# Designing a nanobody against an EthD domain protein

A glutamine on a helix was the landmark of this site on an EthD domain-containing protein from Paraburkholderia, with framework and CDR3 side chains of the starting nanobody gathered around it. All structures and binding effects described here were computed, not measured in a laboratory.

Target: MSHIASPTVYVTYEGAPADRFDRSYYVEHHLPLVMRAWQQYGLESVAAFFPPLTHVGTLVICECRFRDEAAIDTAFGSQEAAAVMADVPRFTDLAPTRLRITLL

Starting nanobody: QVKLQQSGGGLVQPGGSLRLSCAASESISDGVYMGWYRQAPGNQRELVATIAFYYPPEYADSVKGRFTISRDNAKNTVYLQMNNLEPGDTAVYYCNLLSKKRLVRITAYWGQGTQVTVSS

Predicted complex (target, then binder):
């Protein structure tokens, strides 16, 4: 249908304030790896946000904007996805959660 | 917005050489990743070569030893030297830049594309 809207996936990490999350590595190394892995499949941009956390909750939100819905499925199903997931222990022991946005 | 202006390309015989250039409208010296991708008709765009400030260049297996990526930070330009070209290298070649904004947002920019045709 229309490709004017940029479908978005939010990747979040949930935990406690003391859980390990190397923000510098995430922004300087992991996010560029994600872009290089998936830009060929239509990933247009990534942005990281670090909500203030005083108890259990969301430590990190990554906004991943894609060209279209099919690009999301192609990227996450790609062989490059393994390299992205293999990098996660370099910055955290938490598992990422993916949230696809449903347009109303 | 970053603009990427490509030049070079064209028609060559097998075994020939071409050099592609890509000039960026902003500095490429600070943590910016640049690269070359290519796309043949009916295929997905595929990585050819990448270059980053702190890392050695990386190449697709199909071009290793034949292609060399380099950069000139003073001219904000990245180059792809393509030697010993084969018919399978025929494709539109796209320059790519990953630009950081506010240290937390990375956006992909693409050049207009340059046709490379290896005749045979």

Numbering is sequential along each chain, without an antibody scheme. The glutamine was target Q39, and nearby the binder's CDR3 paired its backbone with target E44, V46 and A48. Every substitution was made in the binder and compared with the reference, the best design up to that point.

## 1. V104T

V104, in CDR3, formed a backbone hydrogen bond with target A48. With threonine, predicted affinity was higher, and this became the reference. T104 kept that bond, packed against A48 and hydrogen-bonded to its backbone through the side chain. The hydroxyl probably reinforced the strand pairing.

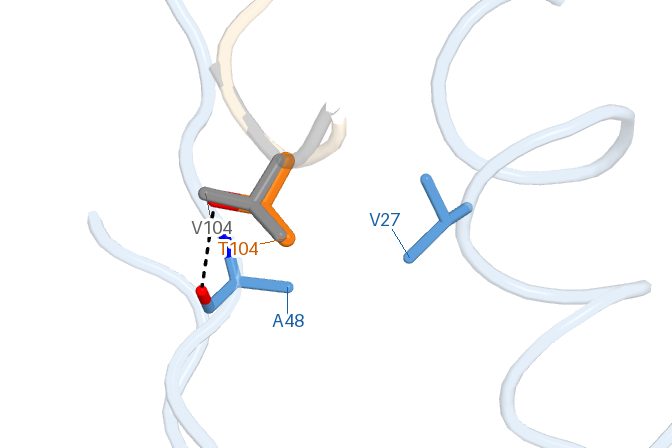
V104T beside target V27 and A48, with the old side chain gray, the new one orange and target residues blue. These views use one predicted model apiece and draw its polar contacts as dashes; the text goes by what most predictions agree on, which may be fewer bonds.

## 2. I106V

I106, in CDR3, rested against target L31, P32 and M35 and paired with the V46 backbone. Valine was predicted to be harmless, and the reference stayed. V106 traded contact with P32 for packing against V46, so this hydrophobic patch apparently accepted a smaller branched side chain.

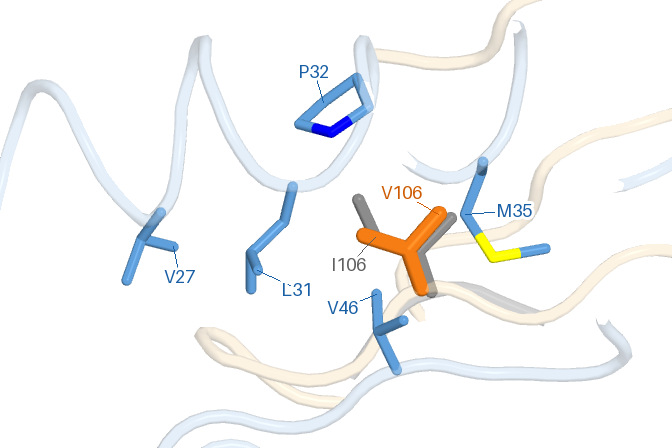
I106V with target V27, L31, P32, M35 and V46.

## 3. V32I/I106V

V32, in CDR1, had no lasting target contact, while I106 lay on the hydrophobic patch. The modelled interaction hardly changed. I32 reached target P32, V106 packed against target M35 and V46, and binder R105 gained a hydrogen bond to target S45, all without net benefit.

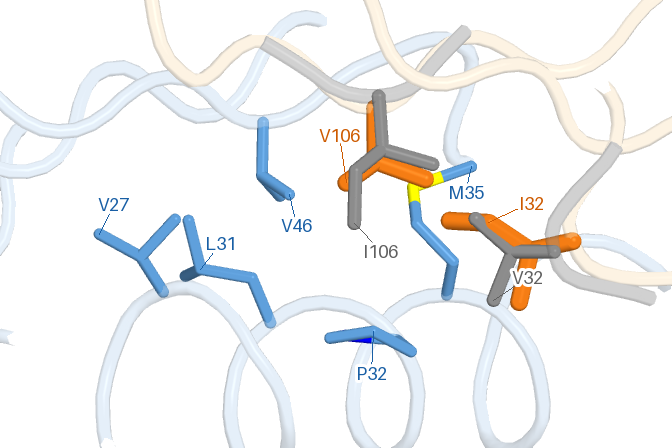
V32I/I106V with target V27, L31, P32, M35 and V46.

## 4. Y55G/T104N

Y55, in CDR2, hydrogen-bonded to target H29, and T104 bonded to the target A48 backbone. The pair was superior by the score and became the reference. G55 had no stable contact, while N104 kept the backbone and side-chain bonds to A48. An amide may suit that strand edge, but neither substitution could be credited alone.

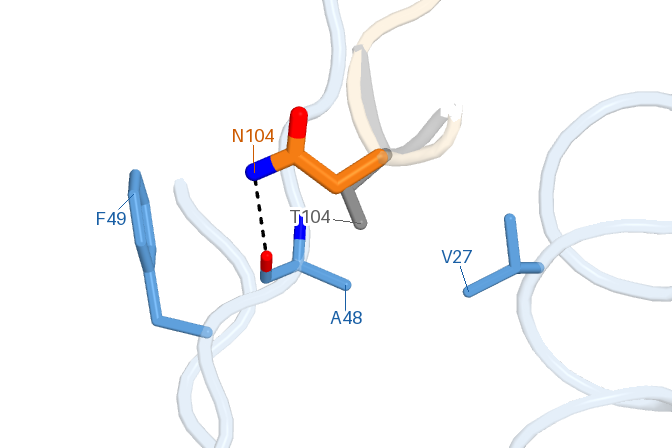
T104N with target V27, A48 and F49.

## 5. N96F/T107I

In CDR3, N96 hydrogen-bonded to target Q39, and T107 lay against target S45. Predicted affinity was far lower, and the nanobody could not be placed reliably. Both changes put hydrophobic groups beside polar partners, and either may have been responsible.

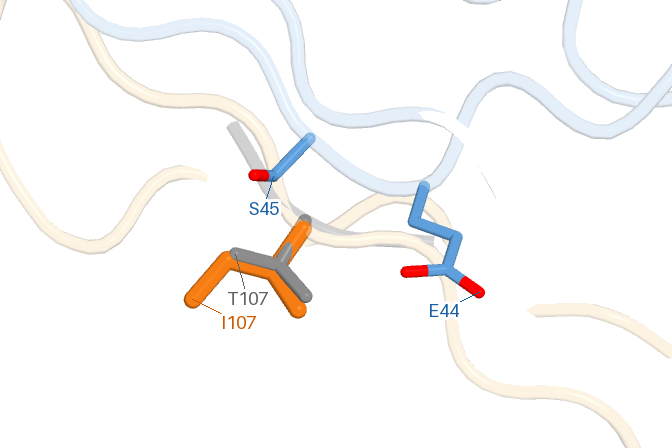
T107I, laid onto the earlier design's pose, with target E44 and S45.

## 6. L98I

L98, in CDR3, packed against target M35 and Q39. Isoleucine was predicted to destabilize the complex. I98 retained those contacts and also touched target R36. Branching nearer the backbone may have fitted the helix less well.

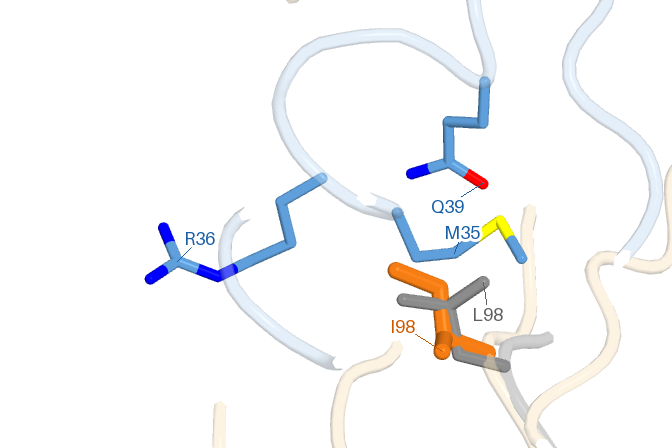
L98I with target M35, R36 and Q39.

## 7. Y33M/A108N

Y33, in CDR1, packed against and hydrogen-bonded to target R36, while A108, in CDR3, paired with the target E44 backbone. The modelled interaction got much weaker, and no dependable binding arrangement emerged. Losing the tyrosine or crowding position 108 could each have contributed.

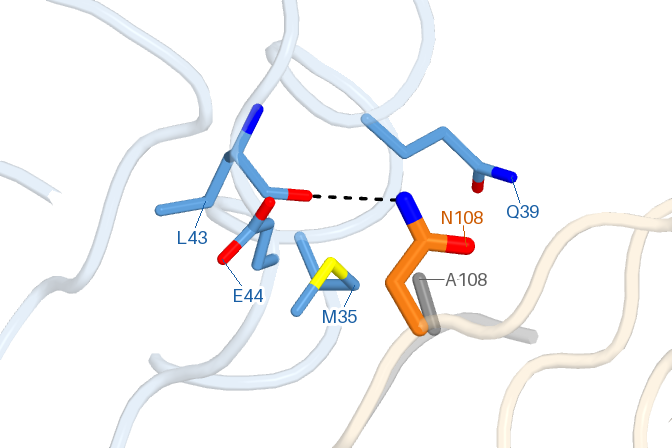
A108N with target M35, Q39, L43 and E44.

## 8. L98T

The reference's L98 sat on target M35 and Q39. Threonine left predicted affinity about level, and leucine was retained. T98 hydrogen-bonded to Q39, perhaps offsetting the loss of its own packing and of binder Y33's contacts with target R36.

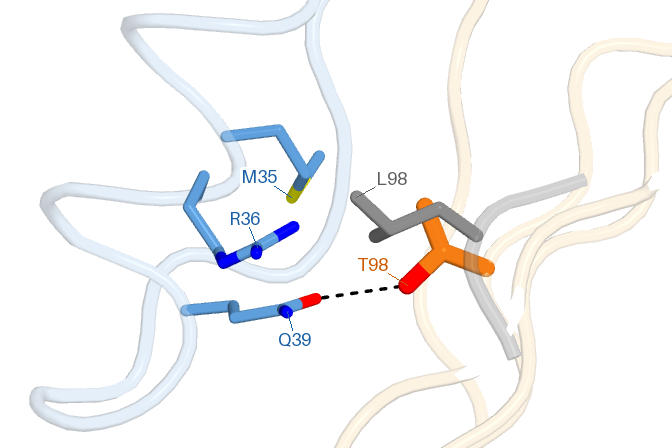
L98T with target M35, R36 and Q39.

## 9. N104V/I106V

N104 bonded to target A48 through backbone and side chain, and I106 covered target L31, P32 and M35. This pair was predicted to be very harmful. V106 kept its contacts and added target V46, but V104 held only the backbone bond. Since I106V had been neutral earlier, the missing side-chain hydrogen bond was the likelier cause.

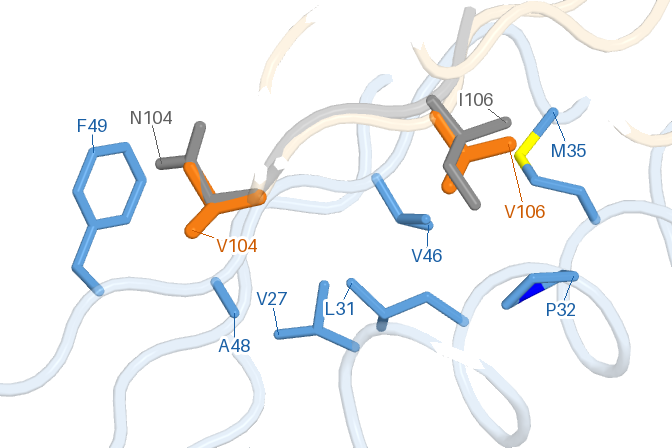
N104V/I106V with target V27, L31, P32, M35, V46, A48 and F49.

## 10. L103I

L103, in CDR3, only grazed target V27. Isoleucine scored about the same and was not carried forward. Its contact was equally faint, probably leaving side-chain shape little to influence. Binder Y33 lost its hydrogen bond to target R36 without evident cost.

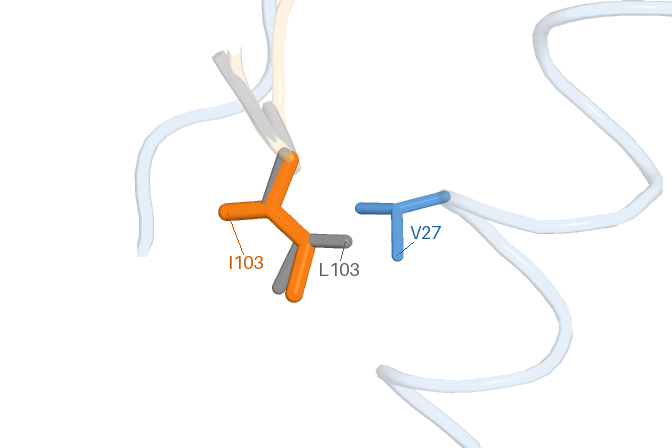
L103I with target V27.

## 11. L98Y

Tyrosine replaced the leucine lying against target M35 and Q39. The design was inferior by the score. Y98 spread onto target P32 and R36 as well, and binder A108 reached M35, but binder Y33 lost contact with R36. The ring may have been too bulky for this space.

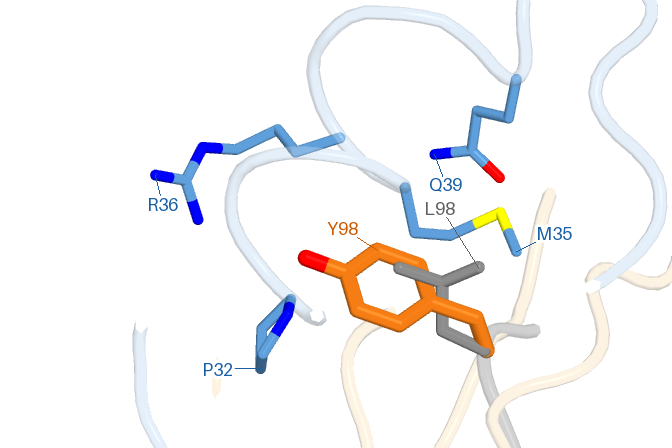
L98Y with target P32, M35, R36 and Q39.

## 12. L98R/N104W

L98 contacted target M35 and Q39, and the N104 side chain bonded to the target A48 backbone. Together the substitutions were predicted to destabilize the complex severely. R98 kept leucine's contacts, and binder K100 gained a bond to the target V27 backbone, but W104 lost the side-chain bond and binder Y33 left target R36. The missing bond at 104 or a positive charge near R36 might explain the drop.

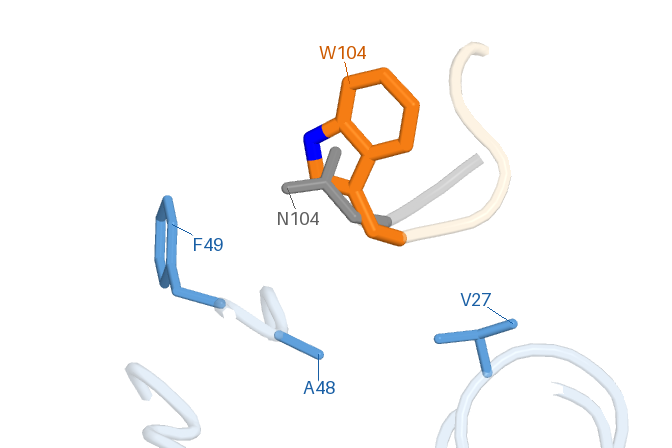
N104W with target V27, A48 and F49.

## 13. A108H

A108 paired its backbone with target E44. Histidine made the modelled interaction far weaker. H108 lost that pairing, instead packing against target M35 and Q39 and bonding to the M35 backbone. Despite new packing by binder L98 and L103, the hydrogen bonds from binder Y33 to target R36 and binder Y37 to Q39 disappeared. The ring probably wedged the surfaces out of alignment.

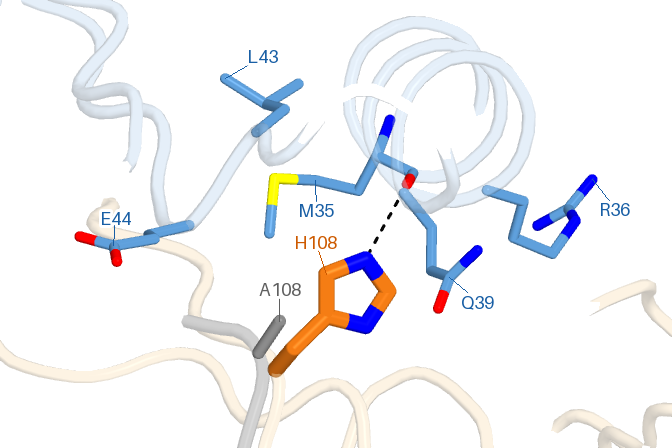
A108H with target M35, R36, Q39, L43 and E44.

## 14. L98E

Here the leucine against target M35 and Q39 became glutamate. Predicted affinity was lower. Yet E98 kept the packing, formed a salt bridge with target R36 and hydrogen-bonded to Q39, while binder A108 also gained packing. The contacts did not explain the loss, though partly burying a charge can be costly.

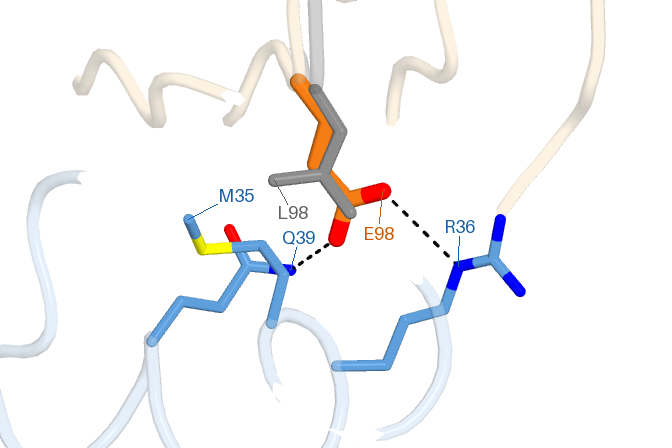
L98E with target M35, R36 and Q39.

## 15. N104L/I106T

N104 hydrogen-bonded to target A48, and I106 lay on target L31, P32 and M35. The result was far inferior by the score. Backbone pairing survived, but L104 exchanged its side-chain bond for packing against target V27, and T106 packed only against M35. Both positions plausibly had the wrong polarity for their surroundings.

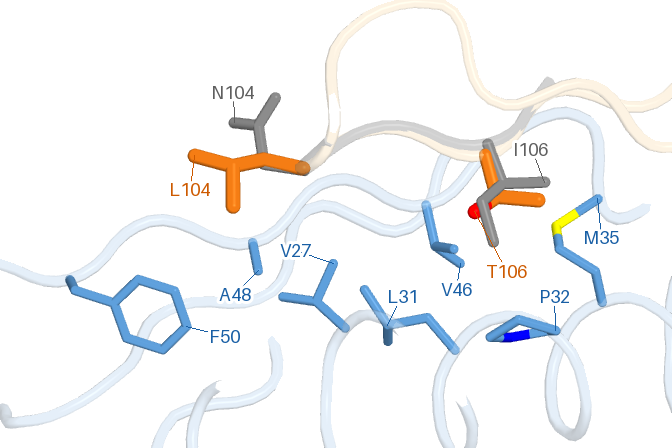
N104L/I106T with target V27, L31, P32, M35, V46, A48 and F50.

## 16. K100R

In the reference, K100 of CDR3 merely brushed target V27 and E28. Arginine was predicted to be helpful, making this the new reference. R100 hydrogen-bonded to the V27 backbone, probably because its longer side chain and guanidinium group reached the carbonyl more readily.

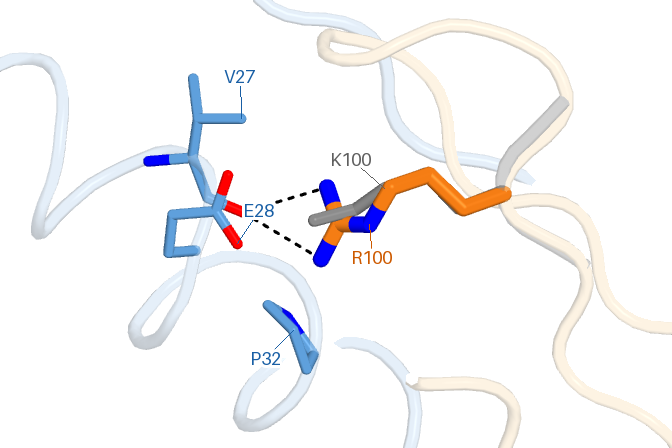
K100R with target V27, E28 and P32.

## 17. L98I/R105V

L98 rested on target M35 and Q39, while R105, in CDR3, packed against target A47 and formed a salt bridge with target E63. The modelled interaction got weaker. I98 again reached target R36, and V105 kept A47 but lost the bridge. Small contact gains by binder R100 and N104 did not compensate. L98I had been unfavorable alone, so the bridge's value remained uncertain.

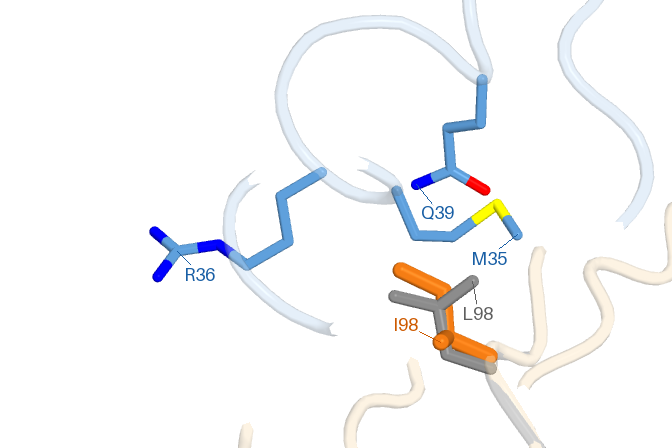
L98I with target M35, R36 and Q39.

## 18. I106V

In the reference carrying R100, I106 still touched target L31, P32 and M35. Predicted affinity was essentially unchanged with valine, and isoleucine stayed. V106 preserved those contacts and the target V46 pairing, although binder L103 slipped off target V27. Either hydrophobic residue seemed sufficient.

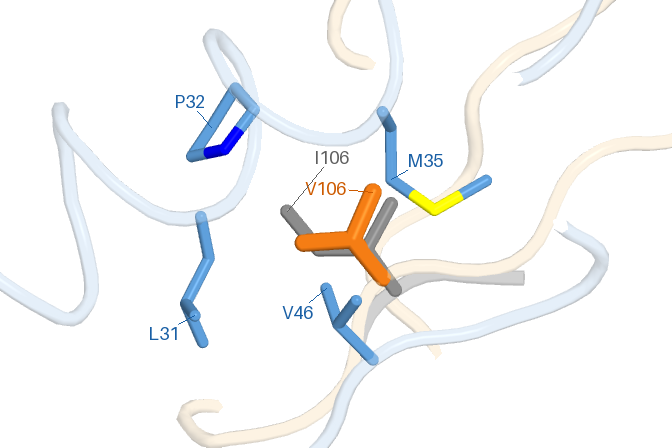
I106V with target L31, P32, M35 and V46.

## The best design and what this target wants

Design 16 was the best overall, carrying Y55G/K100R/V104N relative to the start. Its predicted affinity was far higher than the starting nanobody's, and its interface was modelled with moderate confidence.

Final nanobody: QVKLQQSGGGLVQPGGSLRLSCAASESISDGVYMGWYRQAPGNQRELVATIAFYGPPEYADSVKGRFTISRDNAKNTVYLQMNNLEPGDTAVYYCNLLSRKRLNRITAYWGQGTQVTVSS

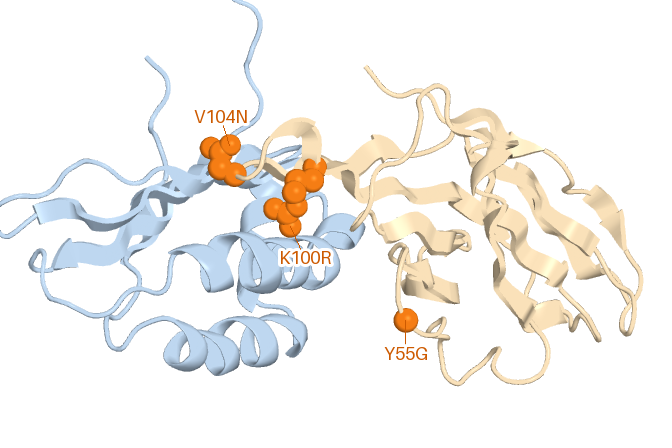
The final complex, with the target pale blue, the binder pale orange and side chains that differ from the start as orange spheres.

The predictions favored a CDR3 paired along the target strand, with binder positions 104, 106 and 108 bonded to target A48, V46 and E44. Position 104 did best with a small polar side chain, asparagine or threonine, able to bond to the target backbone. Position 106 suited isoleucine or valine against the hydrophobic patch around target M35, and 108 favored the small alanine. Arginine was preferred over lysine at 100.

Around target Q39, the best design retained binder Y37, N96, L98 and W110, with threonine tolerated at 98. It also kept binder Y33 on target R36, R105 beside target E63 and T107 on target S45, although none of these was changed alone.

The predictions argued against hydrophobic residues at 104, larger side chains at 108, and isoleucine, tyrosine or glutamate at 98. Extra contacts were no guarantee of a better prediction, especially when they came at the expense of hydrogen bonds to the target strand.